Mutating a nanobody against an ArsR/SmtB family regulator

The target is a metalloregulator ArsR/SmtB family transcription factor from Gordonibacter sp.

Target sequence: MTRLRNEGMIFRASVMQKALGEPQRMRIMKILGSSGKHTHNVSDIAKLLDISQAATTKHLRILHDAGFVTRERVDSNIFYSVDQAGLREYRQVLDCGFKAQTTPCANHYHCETCPQNSTCNTNFQWDY

Starting nanobody, numbered sequentially along the chain: EVQLVESGGGLVQAGGSLRLSCVASGITIGNGLMAWYRQPPGNERDWVATIFRRVTDYADSVKGRFTVSRDNAKNTLYLQMNSLEPEDTATYYCWDYNNNIWGQGTLVTVSS

Folding the sequences together gives this model.
């Protein structure tokens, strides 16, 4: 395992970034972030995005699985809203992961021969 | 006080199935990152599967055969193992990232 990897932090960051790395999912987050609880079901979101309900459901499932939206049943409707705890964790992961300045690797990523091996971690301060 | 306890291991014939459980106490597993590892006899501990929130990932050797899940009401992580082969023989451990704790393991033996 190279020093550029932190399996737990890398996996968490990757999951969250992949979920938000699609324009329609960012638009969903904007819609839900500007709205109150119990405002939008899948049909409402699909109309606002001008895409199919099937595509909207897929986007919402990805966001829900990554922890960015919550689902709540109220009577016969399922409403979506932003998961603020999930967004807070995402901001913390980004802040910790990219807090330090990054510089080009002077050793071409051959970490086994790198004289800076023991100090390189100070540029990435991942939480445990 | 914080503890992970695996169970569900045993002897099974090749092609069979087992479901492993990892019950947490002293913590709530919630949406946190957790994983299954296994240690074959005389070998190092190998990664099997990871779950973070509702997203999962698997080692190539178990993709399509193993499924990780969790039940937050029971504070339990599961590993459903199907189409077992003798090379799946190992002690299986669950691991919690946030607290950096391991269970004591449960032995799975797959006979041919």

All structures and outcomes here are computed predictions, not measurements.

The first round tries L33F in the binder's CDR1, where Leu33 rests against the target's Gly8, Phe11 and Arg12. When L33F is applied, contact with the target is predicted to weaken. Phenylalanine reaches the same residues, so its extra bulk probably fits less well. The starting design remains the baseline, the best design so far and the one each round builds on.

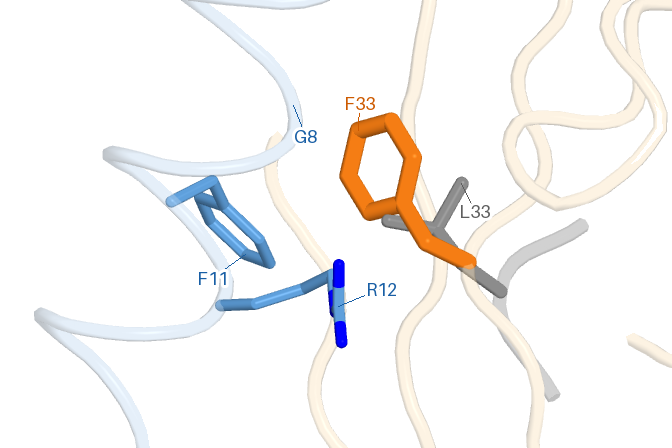
L33F beside the target's Gly8, Phe11 and Arg12, with the old side chain in gray, the new one in orange and target residues in blue. Each close-up shows one of several predicted models, with close polar atoms joined by dashes; the text goes by what most predictions agree on, which may be fewer bonds.

Round 2 tries F52W in CDR2, where Phe52 touches the target's Phe11, Arg12, Val15, Met16 and Glu89. When it is introduced into the baseline, predicted binding is essentially unchanged. Tryptophan covers the same patch, which apparently accepts either aromatic ring. The baseline keeps Phe52.

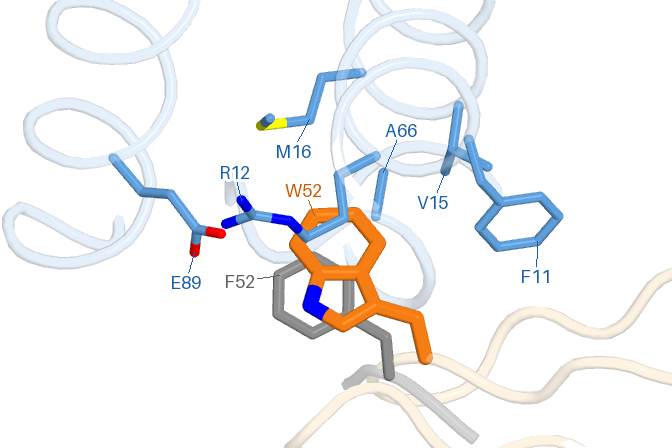
F52W with the target's Phe11, Arg12, Val15, Met16 and Glu89.

Round 3 makes L33K, replacing the leucine that meets the target's Gly8, Phe11 and Arg12. The modeling suggests that this greatly loosens binding, and no reliable bound arrangement emerges. Lysine would put a positive charge in a largely nonpolar contact near the target's Arg12, a likely source of trouble.

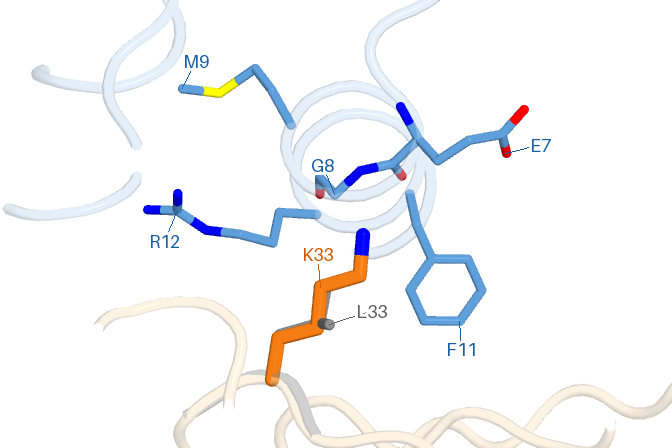
L33K laid onto the earlier pose, near the target's Gly8, Phe11 and Arg12.

Round 4 turns to CDR3 with Y97L, where Tyr97 lies against the target's Gly8 and Arg12. If it is introduced, binding is expected to improve. Leu97 keeps the Gly8 contact, and its backbone hydrogen-bonds to the target's Arg5. The binder's Trp95 also reaches Arg5, and its Asn98 hydrogen-bonds to Arg12. The smaller side chain may let the loop settle closer. This variant becomes the baseline.

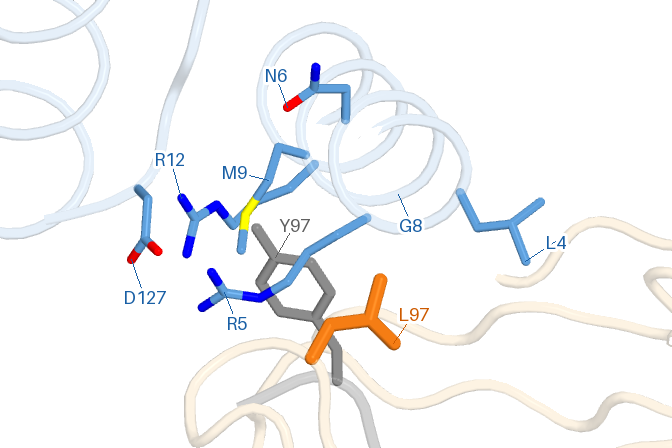
Y97L with the target's Arg5, Gly8, Met9 and Arg12.

Round 5 tries T50Y in CDR2, where Thr50 touches only the target's Phe11. The predicted interaction benefits. Tyr50 lies against both Phe11 and Gly8 and hydrogen-bonds to the Gly8 backbone. Glycine leaves a helix's backbone exposed, which plausibly suits a long, flat side chain with a polar tip. Tyr50 joins Leu97 in the baseline.

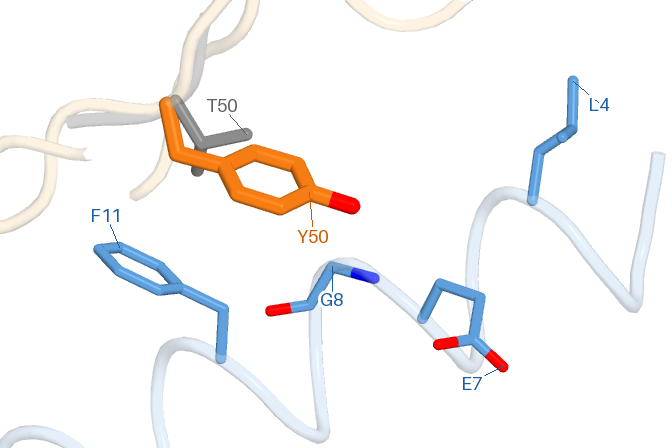
T50Y with the target's Leu4, Glu7, Gly8 and Phe11.

Round 6 tests N100V in CDR3, where Asn100 contacts the target's Arg5. If you make this mutation, predicted binding goes down. Val100 touches Arg5 and also the target's Met1, but the binder's Leu97 loses its backbone hydrogen bond to Arg5. That disturbance may outweigh the added contact, and Asn100 stays.

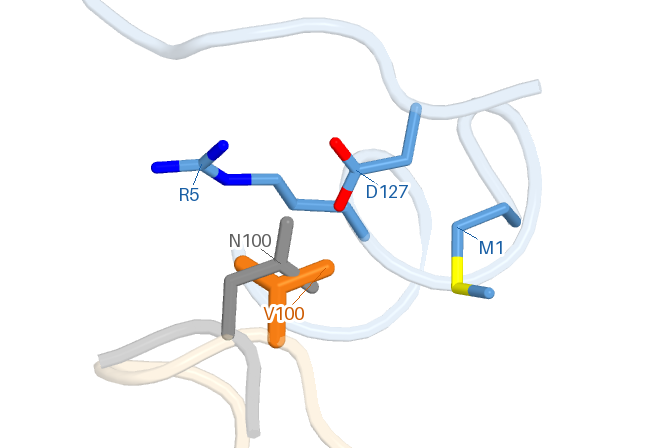
N100V with the target's Met1 and Arg5.

Round 7 makes F52E, removing the ring that spans the target's Phe11, Arg12, Val15, Met16 and Glu89. Contact with the target should weaken sharply, according to the prediction, which finds no dependable pose. A carboxylate is probably a poor match for this greasy patch, and the target's Glu89 may repel it.

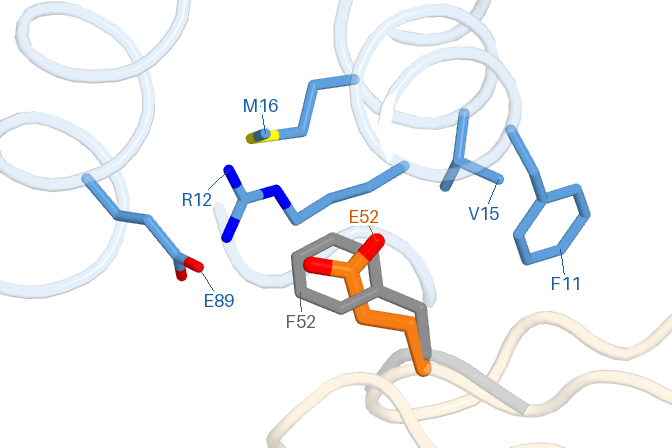
F52E laid onto the earlier pose, near the target's Phe11, Val15, Met16 and Glu89.

Round 8 tries L33M. The binder's Leu33 now touches the target's Met9 as well as Gly8, Phe11 and Arg12. With methionine in the baseline, predicted binding is weakened. Met33 keeps only Gly8 and Phe11, and the binder's Leu97 loses its hydrogen bond to Arg5. Being hydrophobic seems insufficient here, and leucine's branched shape may matter.

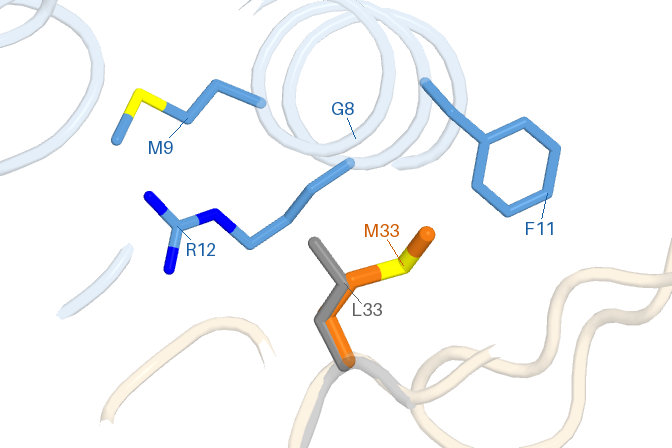
L33M with the target's Gly8, Met9, Phe11 and Arg12.

Round 9 combines L33V, Y50N and N100H. Leu33 and Tyr50 both cover the target's Gly8 and Phe11, while Asn100 meets its Arg5. The modeled complex suggests that the combination loosens binding greatly. Val33 loses Met9 and Phe11, Asn50 loses Gly8, and His100 makes no lasting contact. Thinner coverage of the helix is a plausible cause, but no single mutation can be blamed.

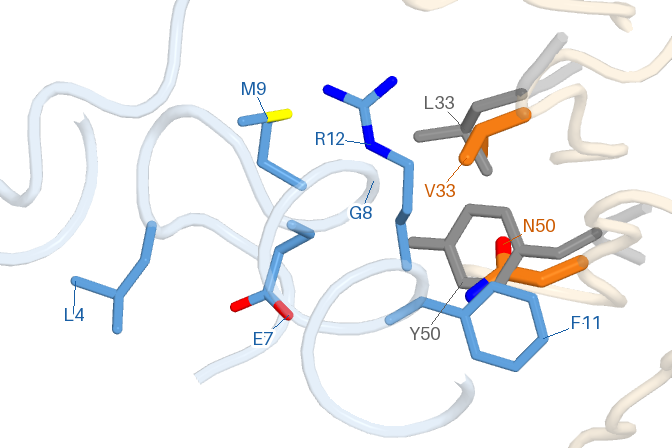
L33V and Y50N with the target's Gly8, Met9, Phe11 and Arg12.

Round 10 tries R53N in CDR2. Arg53 touches the target's Ala66 and Gly67 and forms a salt bridge with its Glu89. If R53N is introduced, binding is expected to stay about the same. Asn53 gives up the salt bridge but hydrogen-bonds to the Ala66 backbone, which may compensate. The baseline keeps arginine.

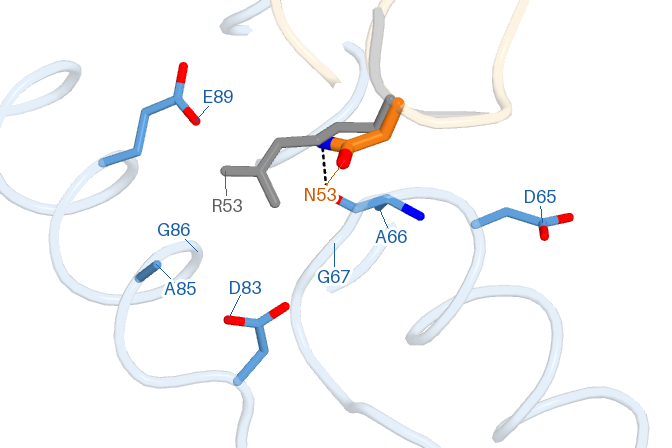
R53N with the target's Ala66, Gly67 and Glu89.

Round 11 makes F52V, at the ring that reaches from the target's Phe11 to its Met16 and Glu89. The predicted interaction suffers badly. Valine retains Phe11, Arg12 and Val15 but loses Met16 and Glu89, so it appears too short for the patch.

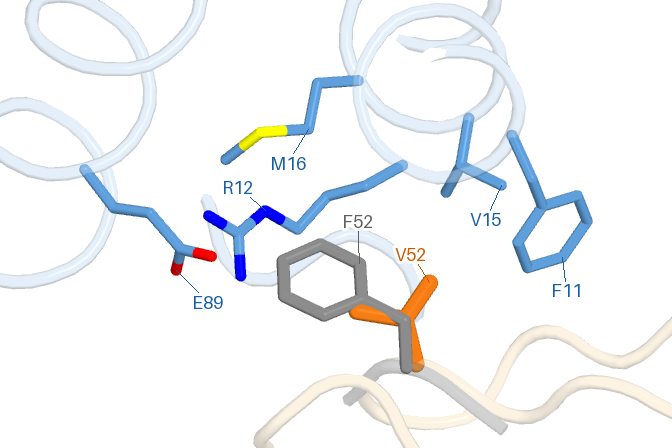
F52V with the target's Phe11, Arg12, Val15, Met16 and Glu89.

Round 12 tests D57W in CDR2, where Asp57 sits against the target's Phe11. If you make this swap, predicted binding goes down. Trp57 still touches Phe11 and gains no new partner. An aromatic pair might look attractive, and the contacts do not explain the loss.

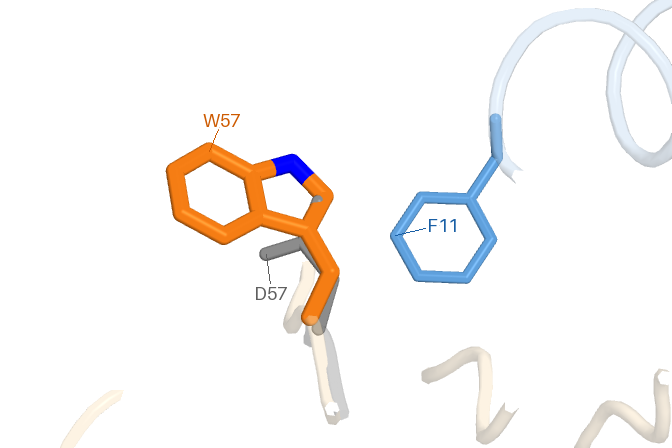
D57W beside the target's Phe11.

Round 13 tries N100D, at the asparagine beside the target's Arg5. When it is applied, predicted contact with the target persists essentially unchanged. Asp100 touches Arg5 without forming a salt bridge, so the charge seems to add little. Asn100 is retained.

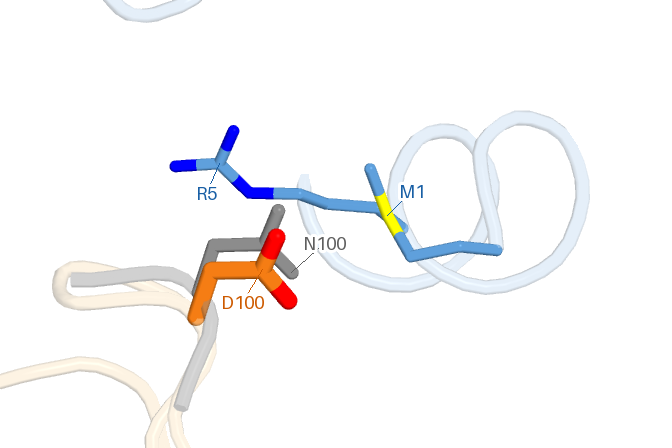
N100D with the target's Met1 and Arg5.

Round 14 repeats L33F, now with Tyr50 and Leu97 present and Leu33 touching the target's Gly8, Met9, Phe11 and Arg12. When it is introduced into this baseline, predicted binding is weakened. Phe33 misses Met9, the binder's Tyr50 loses its hydrogen bond to Gly8, and its Phe52 loses Phe11. The larger ring probably crowds its neighbors.

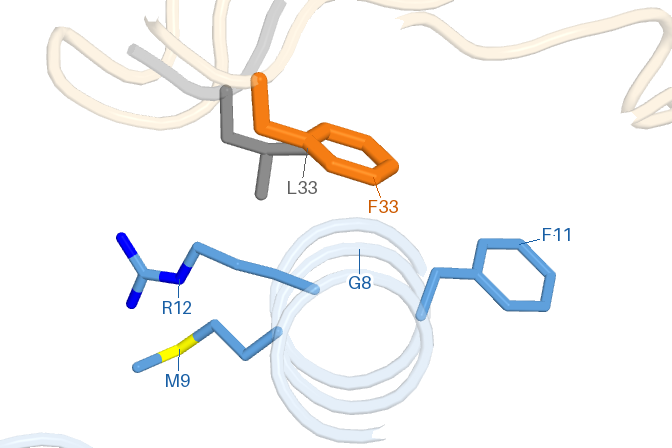
L33F with the target's Gly8, Met9, Phe11 and Arg12.

Round 15 combines L33P, I51S and R54K. Leu33 lies on the target's helix around Gly8, and Ile51 only grazes its Phe11. Arg54 touches the target's His64 and shares a backbone hydrogen bond with its Asp65. The modeling suggests much looser binding, with no trustworthy pose. Proline could distort CDR1 and serine could unsettle CDR2, but their effects cannot be separated from each other or from the lysine's.

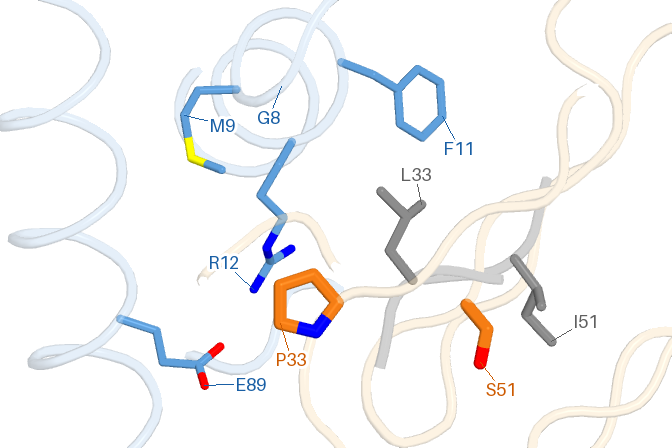
L33P and I51S with the target's Gly8, Met9, Phe11 and Arg12.

Round 16 makes D57G, removing the side chain that touches the target's Phe11. If it is introduced, binding is expected to weaken greatly. Gly57 has no stable contact, the binder shifts, and its Tyr50 loses the hydrogen bond to the target's Gly8. Since tryptophan also fares worse, aspartate may help hold the local structure in place.

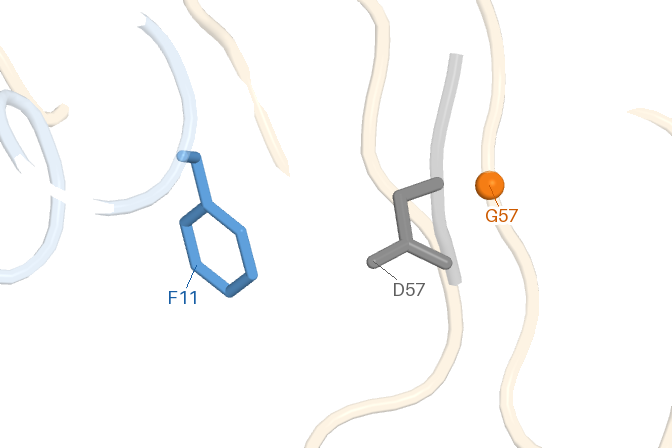
D57G beside the target's Phe11.

Round 17 tries F52I, again replacing the ring on the target's Phe11, Arg12, Val15, Met16 and Glu89. The predicted interaction suffers heavily. Like valine, isoleucine falls short of Met16 and Glu89. Only tryptophan has matched phenylalanine, which suggests a need for a broad aromatic surface.

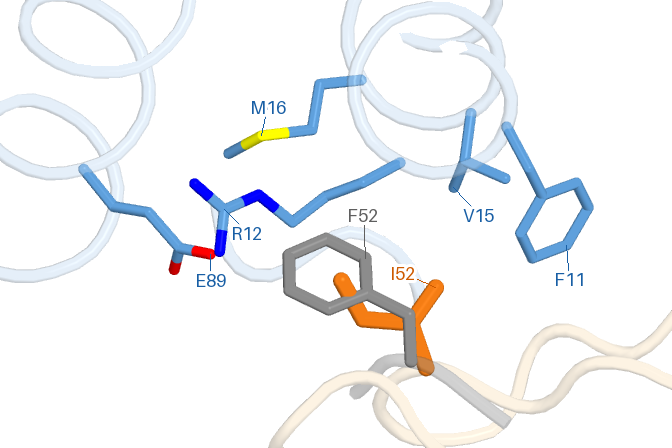
F52I with the target's Phe11, Arg12, Val15, Met16 and Glu89.

Round 18 combines R53H, L97D and N100V. Arg53 pairs with the target's Glu89, Leu97 touches its Gly8 and hydrogen-bonds to its Arg5, and Asn100 also meets Arg5. If you make these together, predicted binding goes up. His53 hydrogen-bonds to Glu89 and stays against Ala66 and Gly67. Asp97 keeps the backbone hydrogen bond and adds salt bridges to Arg5 and Arg12, while Val100 only brushes Arg5. An acid between two arginines is an appealing explanation, but it is not tested alone, and N100V by itself fared worse. All three enter the baseline.

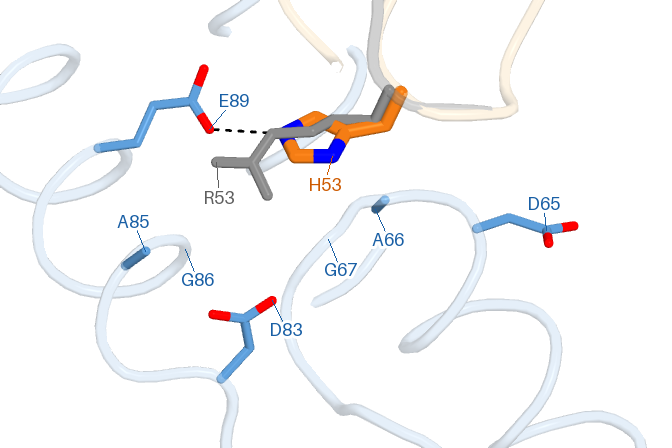
R53H with the target's Ala66, Gly67 and Glu89.

Round 19 applies D57G to this new baseline, where Asp57 still touches the target's Phe11. The prediction is that contact with the target should weaken sharply. Gly57 makes no lasting contact, and the binder's Phe52 loses Phe11 while its Trp47 picks it up. This again suggests that Asp57 supports the packing around Phe11, and it stays.

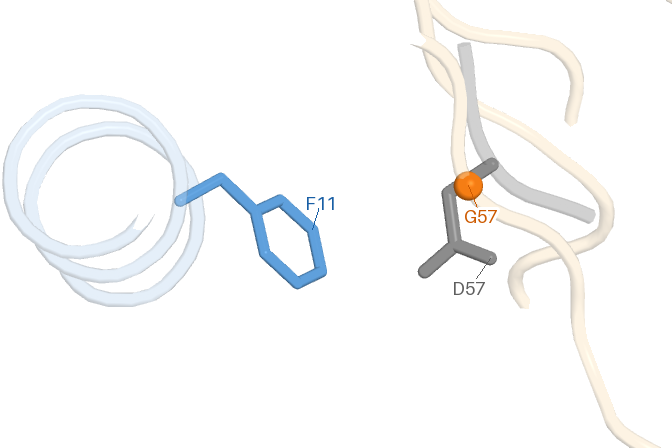
D57G next to the target's Phe11.

The best design overall is the round 18 variant, which carries T50Y, R53H, Y97D and N100V relative to the start. It is predicted to bind far better, with a confidently modeled interface.

Final sequence: EVQLVESGGGLVQAGGSLRLSCVASGITIGNGLMAWYRQPPGNERDWVAYIFHRVTDYADSVKGRFTVSRDNAKNTLYLQMNSLEPEDTATYYCWDDNNVIWGQGTLVTVSS

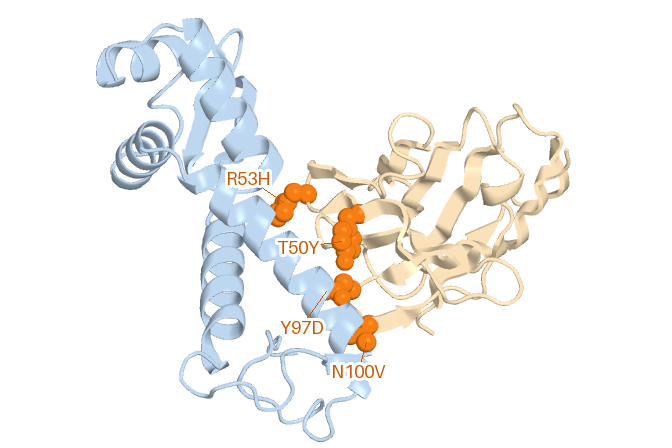
The whole final complex, with the target in pale blue, the binder in pale orange and the side chains that differ from the start as orange spheres.

The predictions favor a binder that closely covers the target's helical face from Leu4 to Met16. They favor a large aromatic at binder position 52, leucine at 33, tyrosine at 50 and aspartate at 57, all gathered around the target's Phe11. The binder's Tyr37, Trp95 and Trp102 cover the target's Leu4, while its Arg54 and Val55 meet Asp65.

At position 97, the predictions prefer leucine to tyrosine, and the best design has aspartate there, bridging the target's Arg5 and Arg12. Position 53, near the target's Glu89, appears to accept several polar side chains, and 100 accepts asparagine or aspartate, with valine favored only in combination. The predictions argue against charge at 33 or 52, smaller aliphatic residues at 52, phenylalanine or methionine at 33, and glycine or tryptophan at 57.